The target was a Cro/CI family transcriptional regulator from Aeromonas.

Target sequence: MKKNDAIQFFGGSNALARALGAAKSTVSEWPEVIPEKFAARIHFVSGEKLDFCLEDYRPEQHETQQAA

Starting antibody Fv, numbered sequentially along each chain: VH: QVQLVQSGAEVKKPGSSVKVSCKASGGTLNDRRIGWVRQAPGQGLEWVGSVFPLIDLANYARKFQGRVTITADKSSNIAYMELTSLRFEDTAVYYCARRVFDKKKKNSYYRSDYRIVWGQGTTVTVSS VL: QSALTQPPSASGSPGQSVTISCTGTYNPIGKFYFYSWYQQHAGKVPKLMIFEDSKRPSGVPDRFSGSKSGNTASLTVSGLQAEDEADYYCSSYDVRNMVYVFGGGTKLTVL

Folding the sequences together gives this model.
């Protein structure tokens, strides 16, 4: 999830911070890709209109669930 | 393909509580919101609330706040809706539902297509 | 009482077009953001017909179309068929209160 996309959806950095219950400085400090924890929250509070893909935040796991 | 299977019908007295389960198979509950919707006999659909299991965050319709708790057990792949202080008007079929996306779209900003999978419904009857 | 208002009924003859409206309670900040439409046949679970105002899930016929203008969403069913007789619900997300809402439903009768 990209920071500019979330800012655009909520209508500004202040509006995004308010939707999360976070300080404006917290939003301004994010890199281009929003950290996983906040991205998951933004996904939920946007009514799932901003998509969240957990795989984008976690390395490929080569040994997981291959036994199934 | 994801399937949602709900717990069986329940008959409850006014003032008691009910806890409905929703078990997912064919996929995890953890990375998507699970919604709860009810329908009283002869009435329309009513959203009760939702939970996002990954972050254990829930939201509820205003009329249910203080009486409803929606949770998920990530390890068992089961979501729960508990409604307390039951009234006659809480008699309804209760559904769980979630989005299912067509696989493919890595790095997709927008989903171009999805379906909704519904549980079979759980009839809760409140009577004295 | 729902914050999304639908007419309680609508009707049309086979082959005609019918439009069902869904009007949100006015909010100057754009309270309702995206509209969905659900079809429900008697005794069945609901089926998603339209999402994000105008998009159709795979398997939904293109004779179902959605649109939005201001706080009013519309579902149009063209080439009306007997199997289209069902209850139709609009739904939206209230971004301000972070809650989903359903309309009261519209019973569509095919004459």
């Amino acid at each position: 999830m990209k920071k500019n996309d979330a800012i655009q959806f909520f209508g500004g950095s202040n509006a995004l911070a308010r939707a999360l219950g976070a300080a404006k400085s917290t939003v301004s400090e994010w890199p281009e890709v929003i950290p996983e924890k906040f991205a998951a929250r933004i996904h939920f509070v946007s009514g799932e209109k901003l998509d969240f893909c957990l795989e984008d935040y976690r390395p490929e796991q080569h040994e997981t669930q291959q036994a199934a | 393909q994801v399937q949602l299977v709900q717990s069986g019908a329940e008959v409850k007295k006014p003032g008691s509580s009910v806890k409905v389960s929703c078990k997912a198979s064919g996929g995890t509950l953890n990375d998507r919101r699970i919604g709860w919707v009810r329908q009283a006999p002869g009435q329309g659909l009513e959203w009760v609330g939702s939970v996002f299991p990954l972050i254990d965050l829930a939201n509820y319709a205003r009329k249910f706040q203080g009486r409803v708790t929606i949770t998920a057990d990530k390890s068992s792949n089961i979501a729960y809706m508990e409604l307390t202080s039951l009234r006659f008007e809480d008699t309804a079929v209760y559904y769980c539902a979630r989005r299912v996306f067509d696989k493919k779209k890595k790095n997709s900003y927008y989903r171009s297509d999805y379906r909704i999978v519904w549980g079979q419904g759980t009839t809760v009857t409140v009577s004295s | 009482q729902s914050a999304l208002t639908q007419p309680p009924s609508a009707s049309g003859s086979p082959g005609q077009s019918v439009t069902i409206s869904c009007t949100g309670t006015y909010n100057p900040i754009g309270k309702f953001y995206f509209y969905s439409w659900y079809q429900q046949h008697a005794g069945k679970v609901p089926k998603l017909m339209i999402f994000e105002d105008s998009k159709r899930p795979s398997g939904v016929p293109d004779r179902f179309s959605g649109s939005k203008s201001g706080n009013t969403a519309s579902l149009t069913v063209s080439g009306l068929q007997a199997e289209d007789e069902a209850d139709y619900y609009c739904s939206s997300y209230d971004v301000r209160n972070m809650v989903y809402v359903f309309g009261g439903g519209t019973k569509l009768t095919v004459l």

All structures and binding effects described here were computed predictions, not laboratory measurements.

## Round 1: light 100

Light Tyr100Arg was predicted to be unfavorable for binding. In CDR-L3, the tyrosine had rested against target Gly47 and hydrogen-bonded to its backbone. The arginine could not be placed reliably, so loss of that fit was only a plausible explanation. The starting design remained the reference, the best design so far.

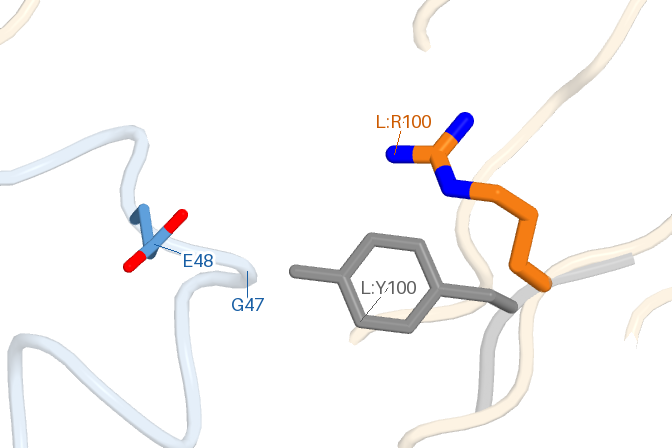
Light Tyr100Arg near target Gly47 and Glu48, with the old side chain gray, the new one orange and target residues blue. These views use one predicted model apiece and draw its polar contacts as dashes; a bond that most other predictions lack is treated as absent in the text.

## Round 2: heavy 33

Predicted binding after heavy Arg33Pro was much stronger. The CDR-H1 arginine had touched target Phe44 and formed a salt bridge with Glu48. Proline gave up the bridge but packed against both residues and target His43, while light Val95 gained contact with target Phe10. A compact, rigid ring may have suited this partly aromatic surface better than a long, charged chain. This design became the reference.

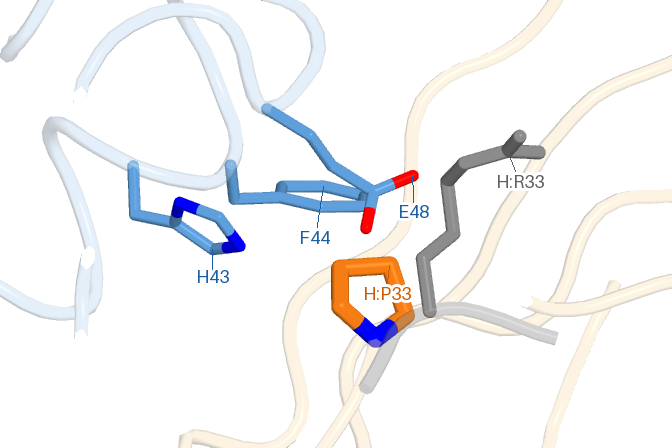
Heavy Arg33Pro with target His43, Phe44 and Glu48.

## Round 3: heavy 103

Heavy Lys103Arg seemed to leave predicted affinity intact. The CDR-H3 lysine had no persistent target contact, and arginine only grazed target Glu55, apparently too little for the opposite charges to help. The mutation was not kept.

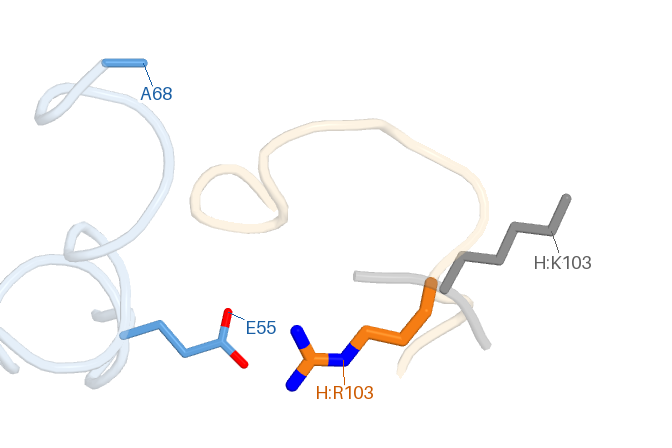
Heavy Lys103Arg with target Glu55 and Ala68.

## Round 4: light 33

Carrying light Tyr33Asp, the binder was expected to attach about as firmly as the reference. Neither CDR-L1 side chain engaged the target steadily in this comparison, which probably explained why trading a ring for a negative charge mattered so little. Tyrosine stayed.

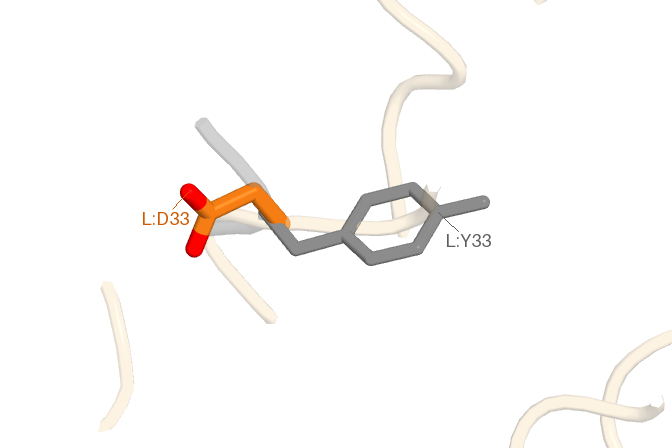
Light Tyr33Asp, with no target residue near enough to draw.

## Round 5: heavy 52

With heavy Phe52Ser, computed affinity fell sharply. The CDR-H2 phenylalanine had nestled against target Ala40, His43, Phe44 and Phe52, whereas serine reached only Phe44. Heavy Leu54 also lost target Leu54. New contacts from heavy Ile55 to target Phe44 and light Tyr93 to target Lys49 did not compensate. A small polar residue probably left this largely hydrophobic patch poorly covered, and phenylalanine was retained.

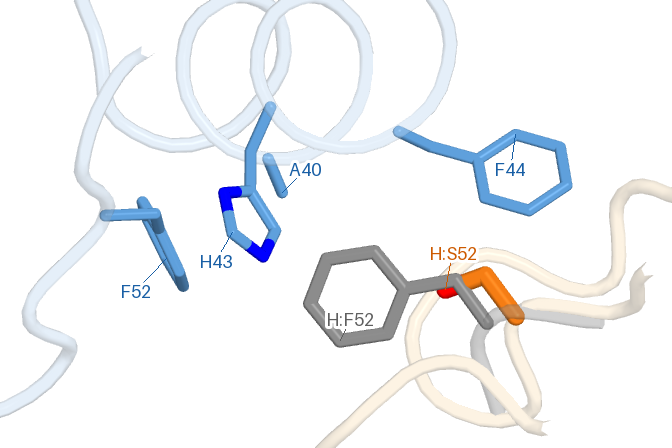
Heavy Phe52Ser with target Ala40, His43, Phe44 and Phe52.

## Round 6: heavy 103 and 111, light 31

Heavy Lys103Arg, heavy Arg111Tyr and light Lys31Arg together were predicted to roughly preserve the reference's affinity. The binding pose shifted. Heavy Arg103 again brushed target Glu55, heavy 111 lost its faint contact with target Asp51, and light 31 had no stable partner before or after. None was carried forward.

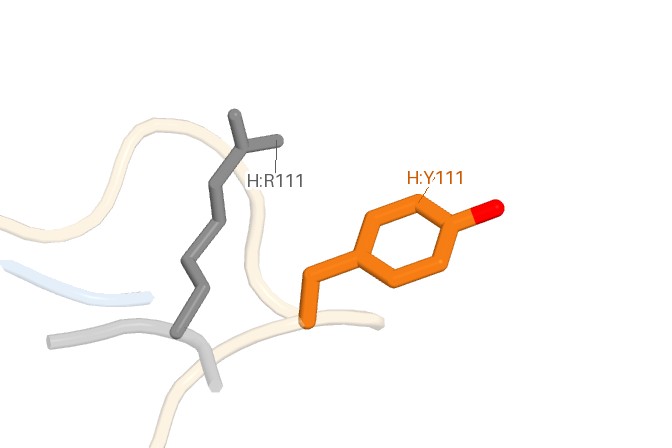
Heavy Arg111Tyr, with the old binder overlaid on the new pose and no target residue close enough to show.

## Round 7: heavy 50, 52 and 55

The combination of heavy Ser50Pro, Phe52Tyr and Ile55Val was modelled as unfavorable for binding. Heavy 50 still touched target Phe44, but the tyrosine lost target Ala40 and Phe52. The shorter valine lost target Arg41 and scarcely reached Ala40, and heavy Leu54 parted from target Leu54.

There were gains too: heavy Leu57 met target Arg41, and heavy Tyr110 packed against and hydrogen-bonded to target Asp56. Thinner hydrophobic packing probably outweighed them, though no single mutation could be blamed. All three were dropped.

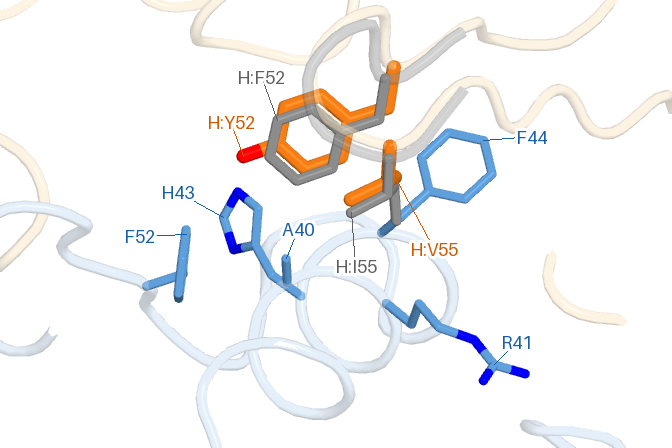
Heavy Phe52Tyr and Ile55Val with target Ala40, Arg41, His43, Phe44 and Phe52.

## Round 8: heavy 50

Modelled binding after heavy Ser50Phe was weaker. Both side chains lay against target Phe44, so the contacts did not explain the loss. The ring may have been too bulky for this CDR-H2 site, and serine stayed.

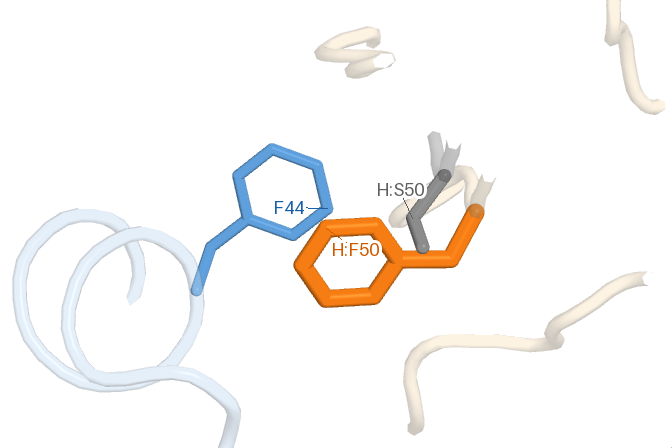
Heavy Ser50Phe beside target Phe44.

## Round 9: heavy 27

Heavy Gly27Ala appeared to leave computed affinity unchanged. Neither residue at this CDR-H1 position consistently met the target, so the added methyl group presumably had nothing to bury against. The reference stood.

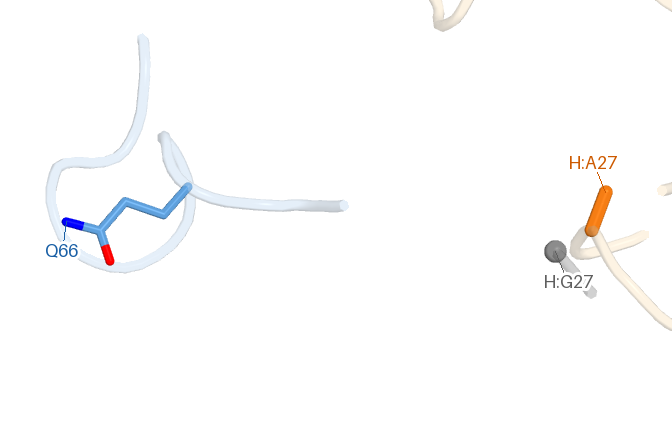
Heavy Gly27Ala with target Gln66.

## Round 10: heavy 28 and 32, light 31

Carrying heavy Thr28Ser, heavy Arg32Tyr and light Lys31Arg, the binder was predicted to attach less firmly. Heavy Arg32 had formed a salt bridge with target Glu48 and hydrogen bonds to target His43 and the Phe52 backbone. In a shifted pose, tyrosine instead leaned on target Phe52 and hydrogen-bonded to the backbone of target Leu54, a residue heavy Asp31 now touched too.

Heavy 28 lost a marginal contact with target Gln66, and light 31 remained unengaged. Losing the arginine's polar network was the likeliest cause, although it was not tested alone. The set was discarded.

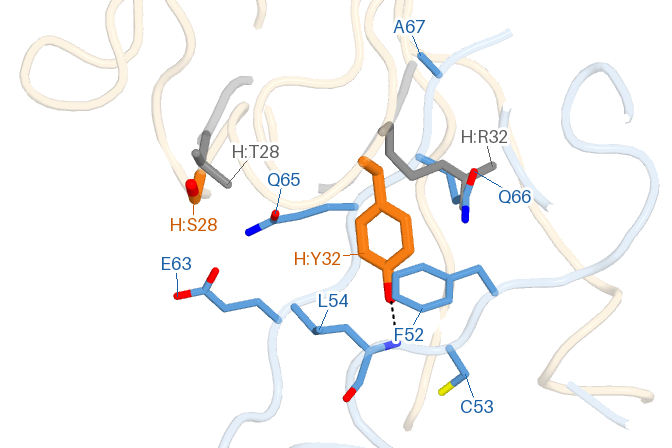
Heavy Arg32Tyr and Thr28Ser with target residues including Phe52, Leu54 and Gln66.

## Round 11: heavy 54

With heavy Leu54Asn, predicted affinity fell. The CDR-H2 leucine had packed against target Phe52 and Leu54, whereas asparagine only skimmed the former, and the pose moved. The two side chains are similar in size, suggesting that a polar amide was a poor match for these nonpolar partners. Leucine was kept.

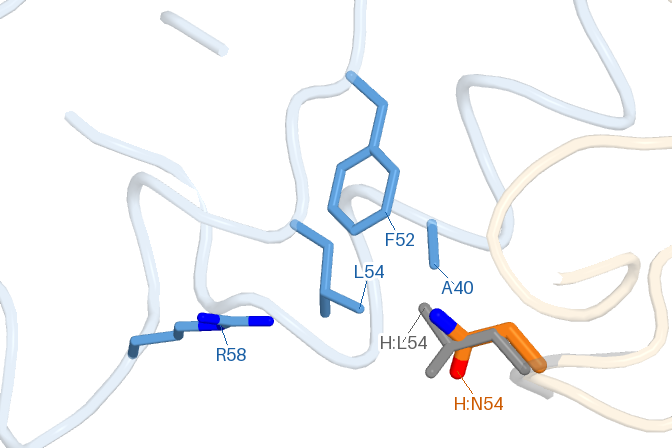
Heavy Leu54Asn with target Ala40, Phe52, Leu54 and Arg58.

## Round 12: light 32

Compared with the reference, light Phe32His was predicted to preserve affinity. Histidine settled against target Phe9, where the CDR-L1 phenylalanine had made no lasting contact. An added contact evidently did not guarantee a gain, and the mutation was not adopted.

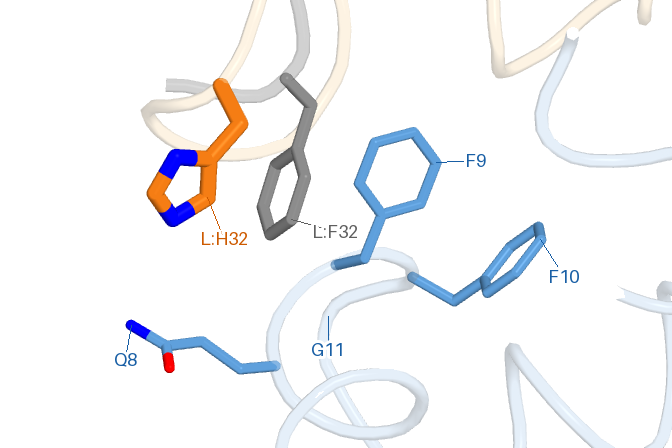
Light Phe32His with target Gln8, Phe9, Phe10 and Gly11.

## Round 13: heavy 57 and 111, light 34

Together, heavy Leu57Met, heavy Arg111Tyr and light Phe34Gly were predicted to be favorable for binding. Methionine maintained leucine's contact with target Phe44. Heavy Arg111 had only grazed target Asp51, but tyrosine hydrogen-bonded to it through its own backbone and packed against target Cys53. Glycine surrendered most of light Phe34's contact with target Lys49.

A better-seated CDR-H3 may have helped. However, heavy Tyr111 had made no steady contact in round 6, so its fit seemed to depend on the accompanying mutations, and credit belonged to the set. All three entered the new reference.

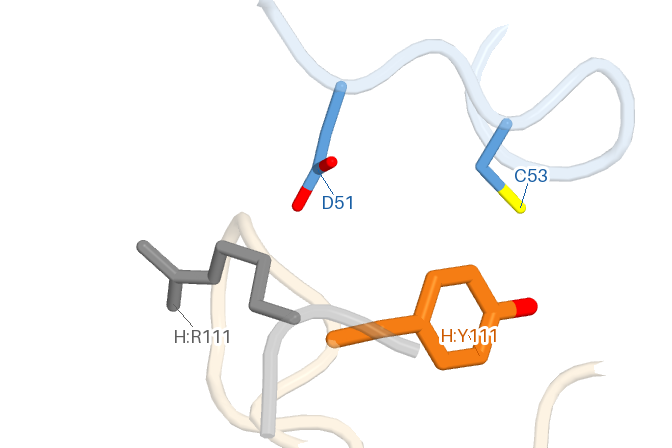
Heavy Arg111Tyr with target Asp51 and Cys53.

## Round 14: light 30

Computed binding after light Gly30Thr was about the same. Neither CDR-L1 residue held a target contact, and light Met98 slipped away from target Ala19 at no evident cost. Glycine remained.

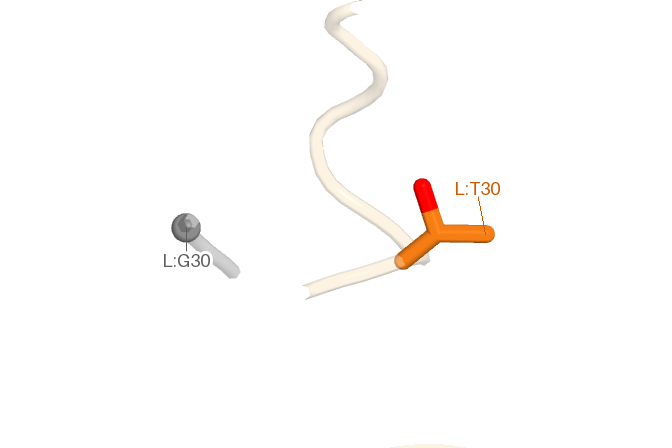
Light Gly30Thr, with the old binder overlaid on the new pose and no target residue within drawing range.

## Round 15: heavy 50

Heavy Ser50Lys seemed to diminish predicted affinity. Lysine still touched target Phe44 and added a hydrogen bond to its backbone, while heavy Tyr109 reached target Met1. However, heavy Arg32 lost its hydrogen bond to target His43, and light Met98 lost target Ala19. As with phenylalanine here, extra bulk may have disturbed the fit. Serine was retained.

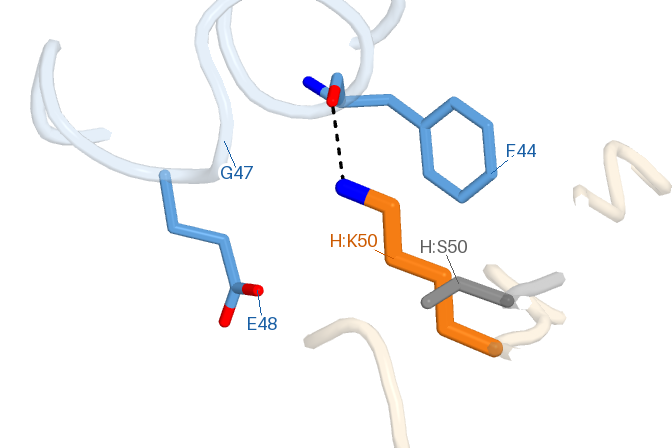
Heavy Ser50Lys with target Phe44, Gly47 and Glu48.

## The resulting design

The best design came from round 13 and carried heavy Arg33Pro, Leu57Met and Arg111Tyr with light Phe34Gly. It was predicted to bind far better than the starting antibody, with moderate confidence in the modelled interface.

Final sequence: VH: QVQLVQSGAEVKKPGSSVKVSCKASGGTLNDRPIGWVRQAPGQGLEWVGSVFPLIDMANYARKFQGRVTITADKSSNIAYMELTSLRFEDTAVYYCARRVFDKKKKNSYYYSDYRIVWGQGTTVTVSS VL: QSALTQPPSASGSPGQSVTISCTGTYNPIGKFYGYSWYQQHAGKVPKLMIFEDSKRPSGVPDRFSGSKSGNTASLTVSGLQAEDEADYYCSSYDVRNMVYVFGGGTKLTVL

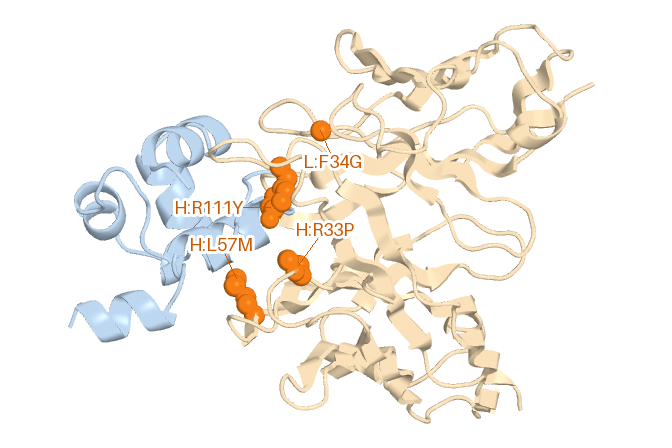
The final complex, with the target pale blue, the binder pale orange and side chains changed from the start as orange spheres.

## What the target wanted

The predictions favored nonpolar coverage of target Ala40, His43, Phe44, Phe52 and Leu54. On the heavy chain, that meant compact Pro33, aromatic Phe52 and aliphatic Leu54, supported by Ile55 and Met57, with a small serine at position 50.

Around this patch, the favored design paired heavy Arg32 and Arg99 with target Glu48, and heavy Lys106 with target Asp56. Light Tyr93 and Tyr100 hydrogen-bonded to the backbone of target Val45 and Gly47, respectively. Heavy Tyr111 engaged target Asp51 and Cys53, but was supported only as part of its combination.

The predictions argued against small or polar replacements at heavy 52, a polar one at heavy 54, bulk at heavy 50, arginine at light 100 and, less certainly, removing heavy Arg32. Mutations at loosely engaged positions, including heavy 27 and 103 and light 30, 32 and 33, offered little.